A binder for this site on the 14 kDa phosphohistidine phosphatase must satisfy a chemically mixed surface. A helix presents an aromatic ring among polar amide side chains, while neighboring loops offer tyrosines, charged groups and backbone. Burying nonpolar surface is generally favorable, but buried polar groups need partners to replace the water they lose.

The target sequence is: MADALSKVPDVDIDPEGVSKYIQVNLKVKGGNDHKVIVRGTKTAEYHNHIFQKVNPAMEALGLECNCLGGGKIDHNNTEKKLRVFGESTAYGKADHAVTVEKLKCVFKDYEITME

The binder, a nanobody, starts as: QVQLVESGGGLVQAGGSLRLSCAASGRTSSLIAMGWFRQAPGKEREIVGAIYLKTGKTYYADSVRGRVTISRDYAQNTVYLQMNSLKPEDTAVYYCAANKLGFNEDGPSEDDFDYWGQGTQVTVSS

Computed backbone of the complex, before any changes:
């Protein structure tokens, strides 16, 4: 059961550009294990499009999803900068501090800020 | 399981107003959005409007053009449909619906919604 959760990357965002992102709590069905993940893409017209794709992929792994909010991520791969800001008008503002900590674990030589 | 109970339907004169309520009960903590659909005699069921429960963001169908307002009581898991300037063509069975994923903000469809109420009749006389 914990293996499914550990196999899901904490962060999956586009390699460059300004993207919408959502912050999602994943919980193991029938258990108490959970974690927060970050998902973002510049091709999503609305935040709910991201959640509509994430949810069935996680359900297939036996995981329940709860969208905690959203915002935007400006990923400048050339300058190694990430800026986390904004909100989802549908899902509300994510706790960007949590997202920044997740990003720091993956993008170790980046300047990462939030607004 | 989530149960949805509509109330407030009835007979009203053209030009009048009516307020519908929908209360959600059961395992409501995961609900993200609720909405209102209607089905007139001989027609397909259509979206009236929808609301994200946490943020209050709404969608309204063009067919109700500034005549309806959806509001919510997030703490009670209840949504309301205020209808004003009612016309005979507003006569329909009105359904409350709810979901866990949200809705397409371009235009919600029936497929976005997982839970449905029994419907309440609204009749607008000329």
């Amino acid at each position: 059961m914990a293996d499914a959760l550990s196999k899901v990357p904490d962060v999956d965002i586009d390699p460059e550009g300004v993207s919408k992102y959502i912050q999602v709590n994943l919980k193991v069905k029938g258990g108490n294990d959970h974690k927060v993940i970050v998902r973002g893409t510049k091709t999503a017209e609305y935040h709910n499009h991201i959640f509509q794709k994430v949810n069935p992929a996680m359900e297939a792994l036996g995981l329940e999803c709860n969208c905690l909010g959203g915002g935007k991520i400006d990923h400048n791969n050339t300058e190694k900068k990430l800026r986390v800001f904004g909100e989802s008008t549908a899902y509300g503002k994510a706790d960007h501090a949590v997202t920044v900590e997740k990003l720091k674990c993956v993008f170790k030589d980046y300047e990462i800020t939030m607004e | 399981q989530v149960q949805l109970v509509e109330s407030g339907g009835g007979l009203v004169q053209a030009g009048g107003s009516l307020r519908l309520s929908c209360a959600a009960s059961g395992r409501t903590s995961s609900l993200i959005a609720m909405g209102w659909f209607r089905q007139a005699p001989g027609k397909e069921r259509e979206i009236v409007g929808a609301i994200y429960l946490k943020t209050g963001k709404t969608y309204y169908a063009d067919s109700v053009r500034g005549r309806v307002t959806i509001s919510r009581d997030y703490a009670q898991n209840t949504v309301y449909l205020q209808m004003n300037s009612l016309k005979p063509e507003d006569t329909a069975v009105y359904y409350c619906a709810a979901n866990k994923l949200g809705f397409n903000e371009d235009g919600p469809s029936e497929d976005d919604f997982d839970y449905w109420g029994q419907g309440t009749q609204v009749t607008v006389s000329s």

Numbering runs sequentially along each chain, not by an antibody scheme. All structures and binding effects described here are computed predictions rather than measurements. Each trial mutates the parent sequence, meaning the best design so far, and is compared with it.

## Trial 1: Asn104 to Gly

Binder Asn104, in the CDR3 loop, lightly touches Asn48, His49 and Gln52 on the target helix. With glycine in its place, predicted affinity falls sharply. No reliable binding geometry emerges, so the cause is uncertain, though glycine may make the loop too flexible.

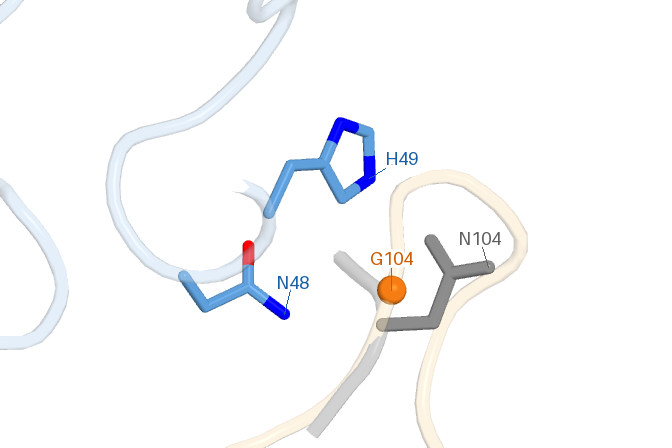
Binder Asn104 (gray) to Gly (orange), with target Asn48 and His49 in blue. Dashes in these pictures mark polar contacts in a single prediction; a bond that most other predictions lack is treated as absent in the text.

## Trial 2: Asn104 to Asp

Aspartate puts a negative charge at the same position beside the helix. Predicted binding is essentially unchanged, and the parent sequence keeps asparagine. Asp104 grazes target Asn48 and His49, while binder Lys57 loses its hydrogen bond to target Thr89. Aspartate nearly matches asparagine in shape, which may explain the tolerance.

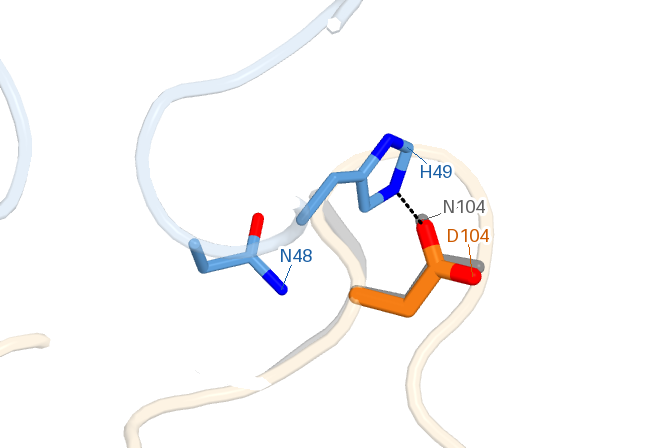
Asn104 to Asp, beside target Asn48 and His49.

## Trial 3: Asn104 to Glu

Glutamate replaces the lightly contacting Asn104 with an acid one methylene longer than aspartate. Predicted binding is much weaker, and the nanobody cannot be placed with confidence. Together, these substitutions suggest that size and shape matter more here than charge.

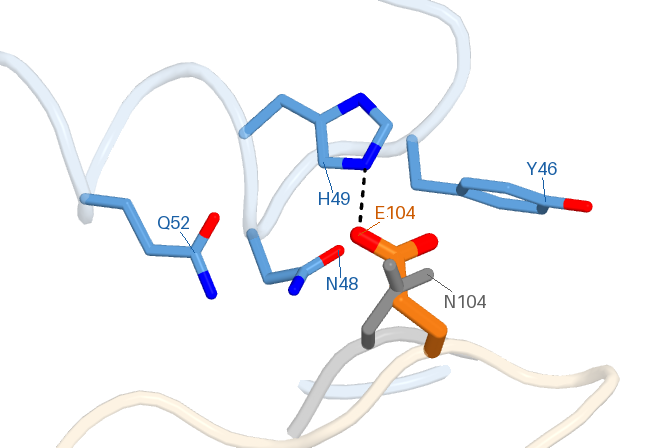
Asn104 to Glu, with target Tyr46, Asn48, His49 and Gln52.

## Trial 4: Tyr52 to Asn

In CDR2, binder Tyr52 rests against Ala90 in a target loop. The asparagine variant comes out far behind in the prediction. It yields no dependable model of the complex, but a small amide plausibly cannot fill the space the ring occupies.

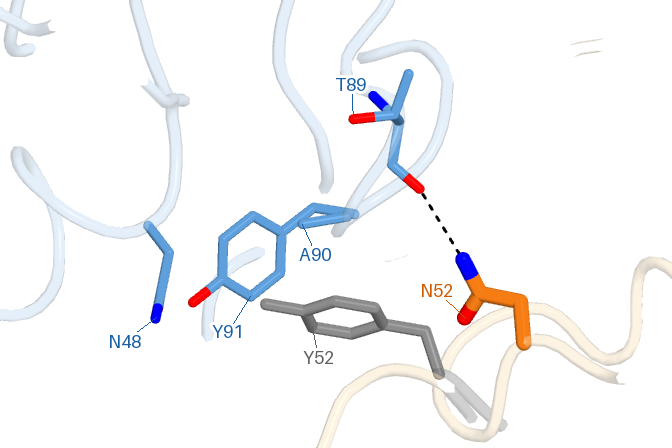
Tyr52 to Asn, with target Asn48, Thr89, Ala90 and Tyr91.

## Trial 5: Ile32 to Ala

Binder Ile32, in CDR1, lies against target Tyr91, and alanine trims it to a methyl group. Predicted affinity rises, and Ala32 enters the parent sequence.

Alanine only brushes Tyr91, but binder Lys54 gains hydrogen bonds to the backbone of target Leu68 and Tyr91, and binder Arg27 forms a salt bridge with target Glu64. Binder Thr55 loses its contacts with target Ala90, and Lys57 its hydrogen bond to target Thr89. The smaller side chain may let the surrounding loops settle more favorably.

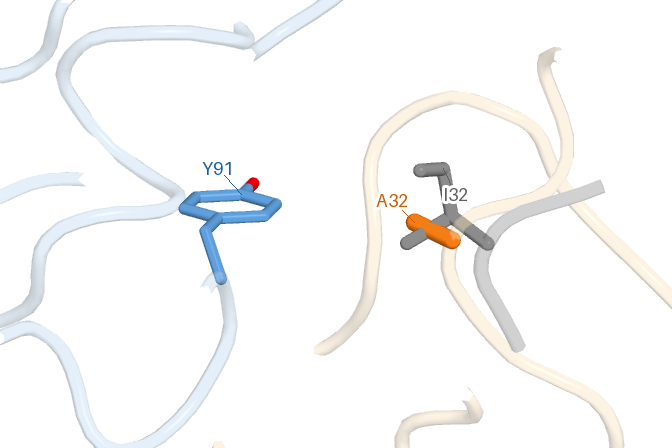
Ile32 to Ala, next to target Tyr91.

## Trial 6: Lys54 to Arg

Binder Lys54, in CDR2, now hydrogen-bonds to the target backbone at Leu68 and Tyr91. With arginine, predicted affinity is lower, so lysine stays. Arginine keeps those bonds and adds one to the backbone of target Cys67, so the contacts do not explain the loss. Its bulkier charged group may be harder to accommodate.

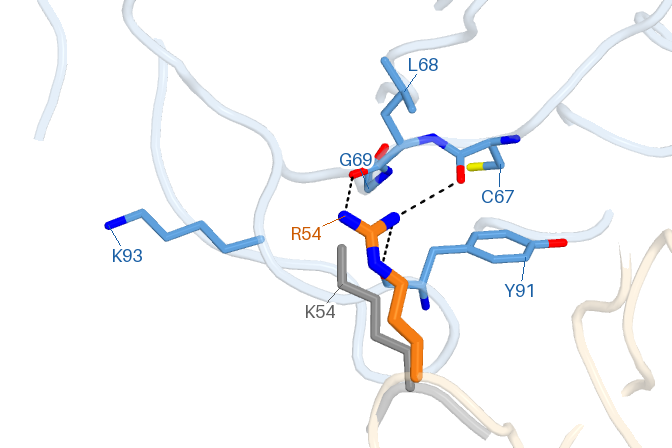
Lys54 to Arg, with target Cys67, Leu68, Gly69, Tyr91 and Lys93.

## Trial 7: Gly102 to Ser

Binder Gly102, in CDR3, makes glancing contact with target Asn48, Gln52 and Tyr91. When serine replaces it, predicted binding is greatly reduced, and no convincing arrangement of the partners appears. The position may lack room for a side chain, or require backbone angles that favor glycine.

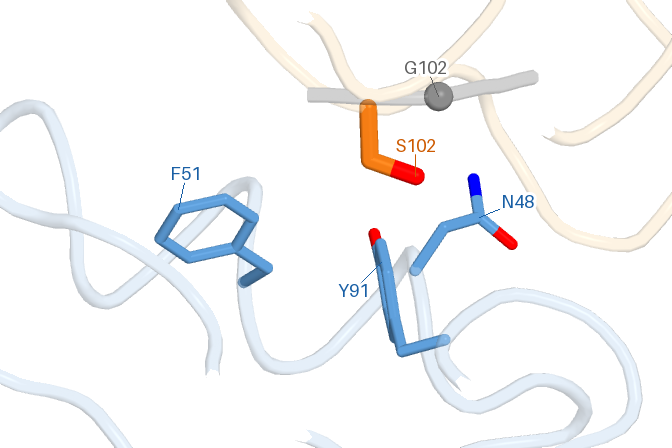
Gly102 to Ser, laid onto the earlier design's pose, with target Asn48, Phe51 and Tyr91.

## Trial 8: Asp112 to Glu

Binder Asp112, in CDR3, scarcely reaches target Gln52. Lengthening it to glutamate makes predicted binding stronger, and the mutation is carried forward.

Glu112 hydrogen-bonds to Gln52, probably because the extra methylene brings the carboxylate within range. Elsewhere, the backbone of binder Phe103 gains a hydrogen bond to target Asn48. Binder Asn104 gives up bonds it had acquired to target Asn48 and His49, and binder Lys100 loses its packing against target Cys65.

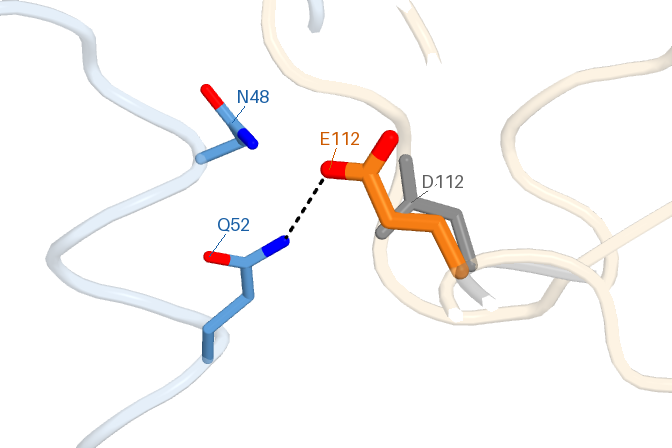
Asp112 to Glu, with target Asn48 and Gln52.

## Trial 9: Leu101 to Phe

Binder Leu101, in CDR3, nestles against Phe51, Gln52 and Asn55 of the target helix, and its backbone hydrogen-bonds to target Tyr91. With phenylalanine, predicted affinity falls steeply.

The local contacts persist, and binder Lys100 now meets target Phe51 but loses a salt bridge to target Glu59. Hydrogen bonds from binder Phe103 to target Asn48 and binder Asp106 to target Tyr46 also disappear. The larger ring seems to displace other parts of CDR3.

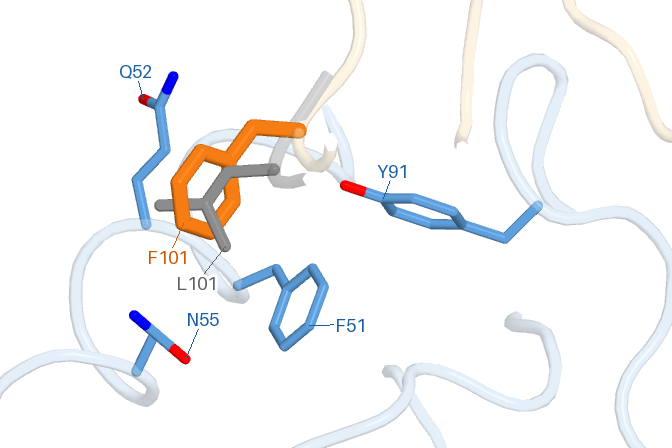
Leu101 to Phe, with target Phe51, Gln52, Asn55 and Tyr91.

## Trial 10: Thr55 to Ser

Binder Thr55, in CDR2, sits against target Thr89 and Tyr91 and hydrogen-bonds to the Thr89 backbone. Serine keeps the hydroxyl but lacks the methyl group. Predicted binding is much weaker.

Ser55 retains the Thr89 interactions but loses Tyr91. Binder Asp106 also disengages from target Tyr46, although Asn104 regains a bond to target His49. The methyl group probably helps seat CDR2 on the target loop.

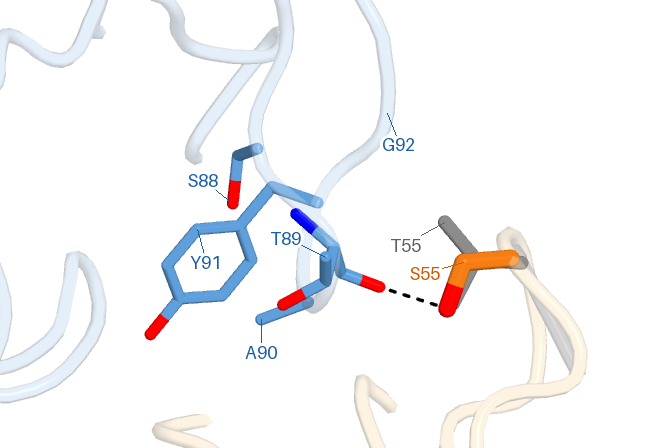
Thr55 to Ser, beside the target stretch from Ser88 to Gly92.

## Trial 11: Thr55 to Asn

Asparagine exchanges the same threonine, with its contacts to target Thr89 and Tyr91, for a longer amide side chain. Predicted affinity is far lower, and the binding geometry is unresolved. Taken with serine, this suggests that polarity cannot substitute for threonine's compact, branched shape.

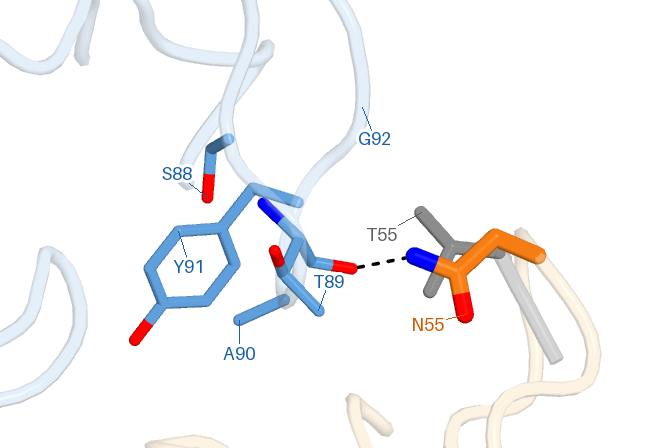
Thr55 to Asn, with target Ser88, Thr89, Ala90, Tyr91 and Gly92.

## Trial 12: Leu101 to Ile

Isoleucine preserves the volume that binder Leu101 presents to target Phe51, Gln52 and Asn55, but branches nearer the backbone. It comes out ahead in the prediction and joins the parent sequence.

Ile101 fits against Phe51 and Asn55, and its backbone bonds to target Asn48 as well as Tyr91. Binder Tyr52 gains a hydrogen bond to Asn48 and contact with Tyr91, and binder Thr55 regains its bond to the target Ala90 backbone. Binder Lys100 loses its polar links to target Asn55, Glu59 and Cys65. The earlier branch may steer the loop into a closer fit that outweighs those losses.

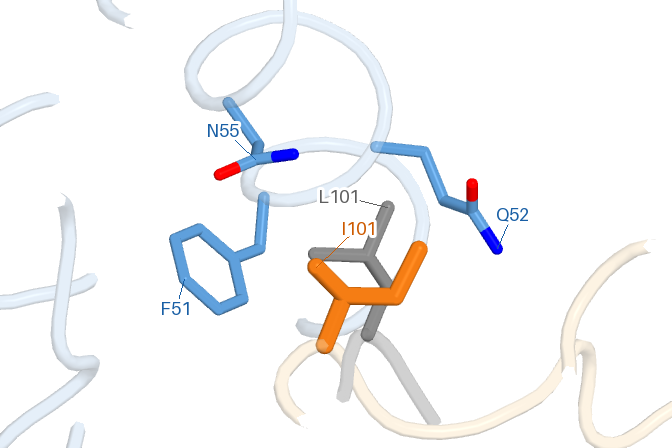
Leu101 to Ile, with target Phe51, Gln52 and Asn55.

## Trial 13: Glu105 to Asp

Binder Glu105, in CDR3, leans on target Tyr46. On shortening it to aspartate, predicted binding is greatly reduced.

The Tyr46 contact survives, but binder Tyr52 and Ile101 lose their hydrogen bonds to target Asn48. New polar contacts from binder Lys57, Lys100 and Asn104 apparently do not compensate, nor does separating binder Asp106 from the like charge of target Glu45. Glutamate's length may keep the interface aligned around Asn48.

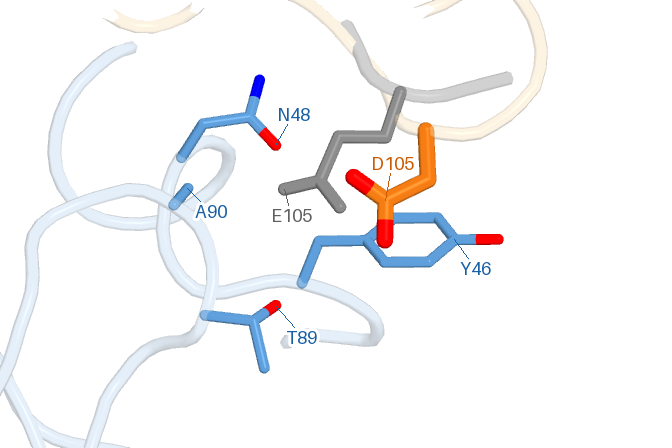
Glu105 to Asp, with target Tyr46, Asn48, Thr89 and Ala90.

## Trial 14: Asp106 to Glu

Binder Asp106, in CDR3, touches and hydrogen-bonds to target Tyr46 while lying near the negative target Glu45. With glutamate, predicted affinity falls, and aspartate is retained. The same interactions remain, including the nearby like charge, so the contacts offer no clear explanation.

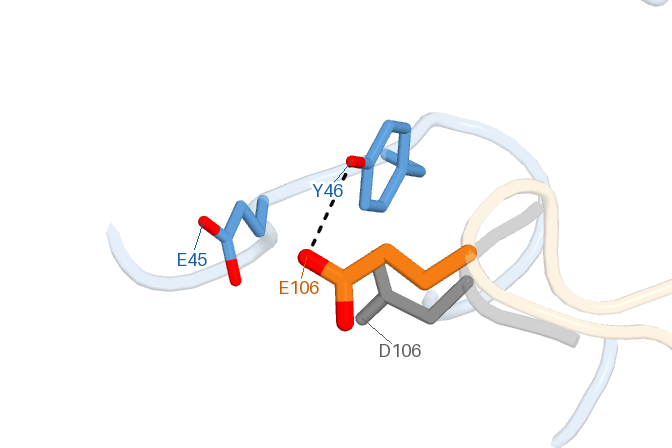
Asp106 to Glu, beside target Glu45 and Tyr46.

## Trial 15: Gly102 to Ala

Alanine adds a methyl group where binder Gly102 skims target Asn48, Gln52 and Tyr91. The variant comes out far behind in the prediction.

Ala102 contacts Tyr91 and makes backbone hydrogen bonds to it and to Asn48. Despite some gains elsewhere, binder Tyr52 loses its hold on those same residues, and binder Lys54 trades its bond to target Leu68 for one to Cys67. As with serine, even a small side chain appears to disturb the surrounding fit.

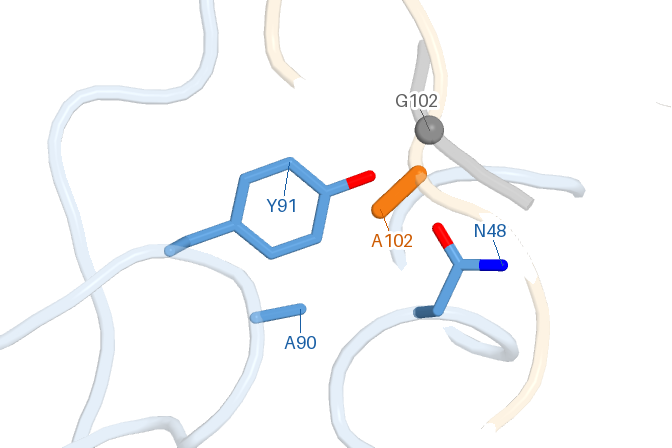
Gly102 to Ala, with target Asn48, Ala90 and Tyr91.

## What the predictions favor

The best design combines Ile32 to Ala, Asp112 to Glu and Leu101 to Ile. Its predicted affinity is much higher than that of the starting nanobody, and its interface is modelled with confidence.

Its sequence is: QVQLVESGGGLVQAGGSLRLSCAASGRTSSLAAMGWFRQAPGKEREIVGAIYLKTGKTYYADSVRGRVTISRDYAQNTVYLQMNSLKPEDTAVYYCAANKIGFNEDGPSEDEFDYWGQGTQVTVSS

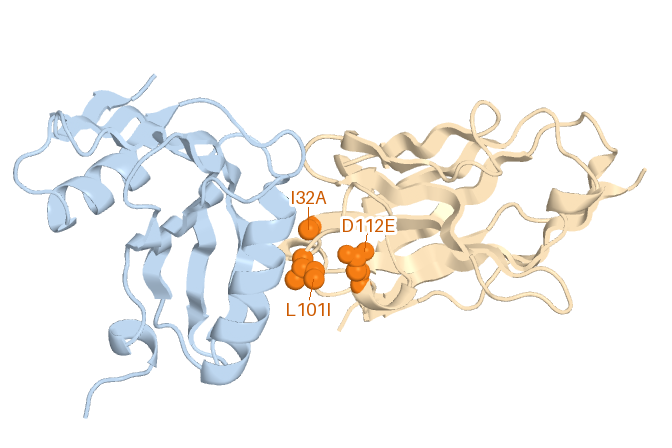
The final complex, with the target pale blue, the binder pale orange and the side chains that differ from the start as orange spheres.

Against the target loop from Thr89 to Tyr91, the predictions favor an aromatic Tyr52 and a branched, hydroxyl-bearing Thr55 on the binder, with Lys54 reaching the target backbone and a small Ala32 nearby. Against the helix, they favor binder Ile101, whose side chain meets target Phe51 and Asn55 while its backbone links Asn48 and Tyr91, and Glu112, long enough to reach target Gln52. At target Tyr46, they prefer the binder's longer Glu105 beside its shorter Asp106.

They disfavor adding a side chain at binder position 102, placing a bulky ring at 101, or departing from an asparagine-like shape at 104. Preserving charge or adding a local contact is not enough: predicted binding at this site is sensitive to a single carbon's difference in length or branching.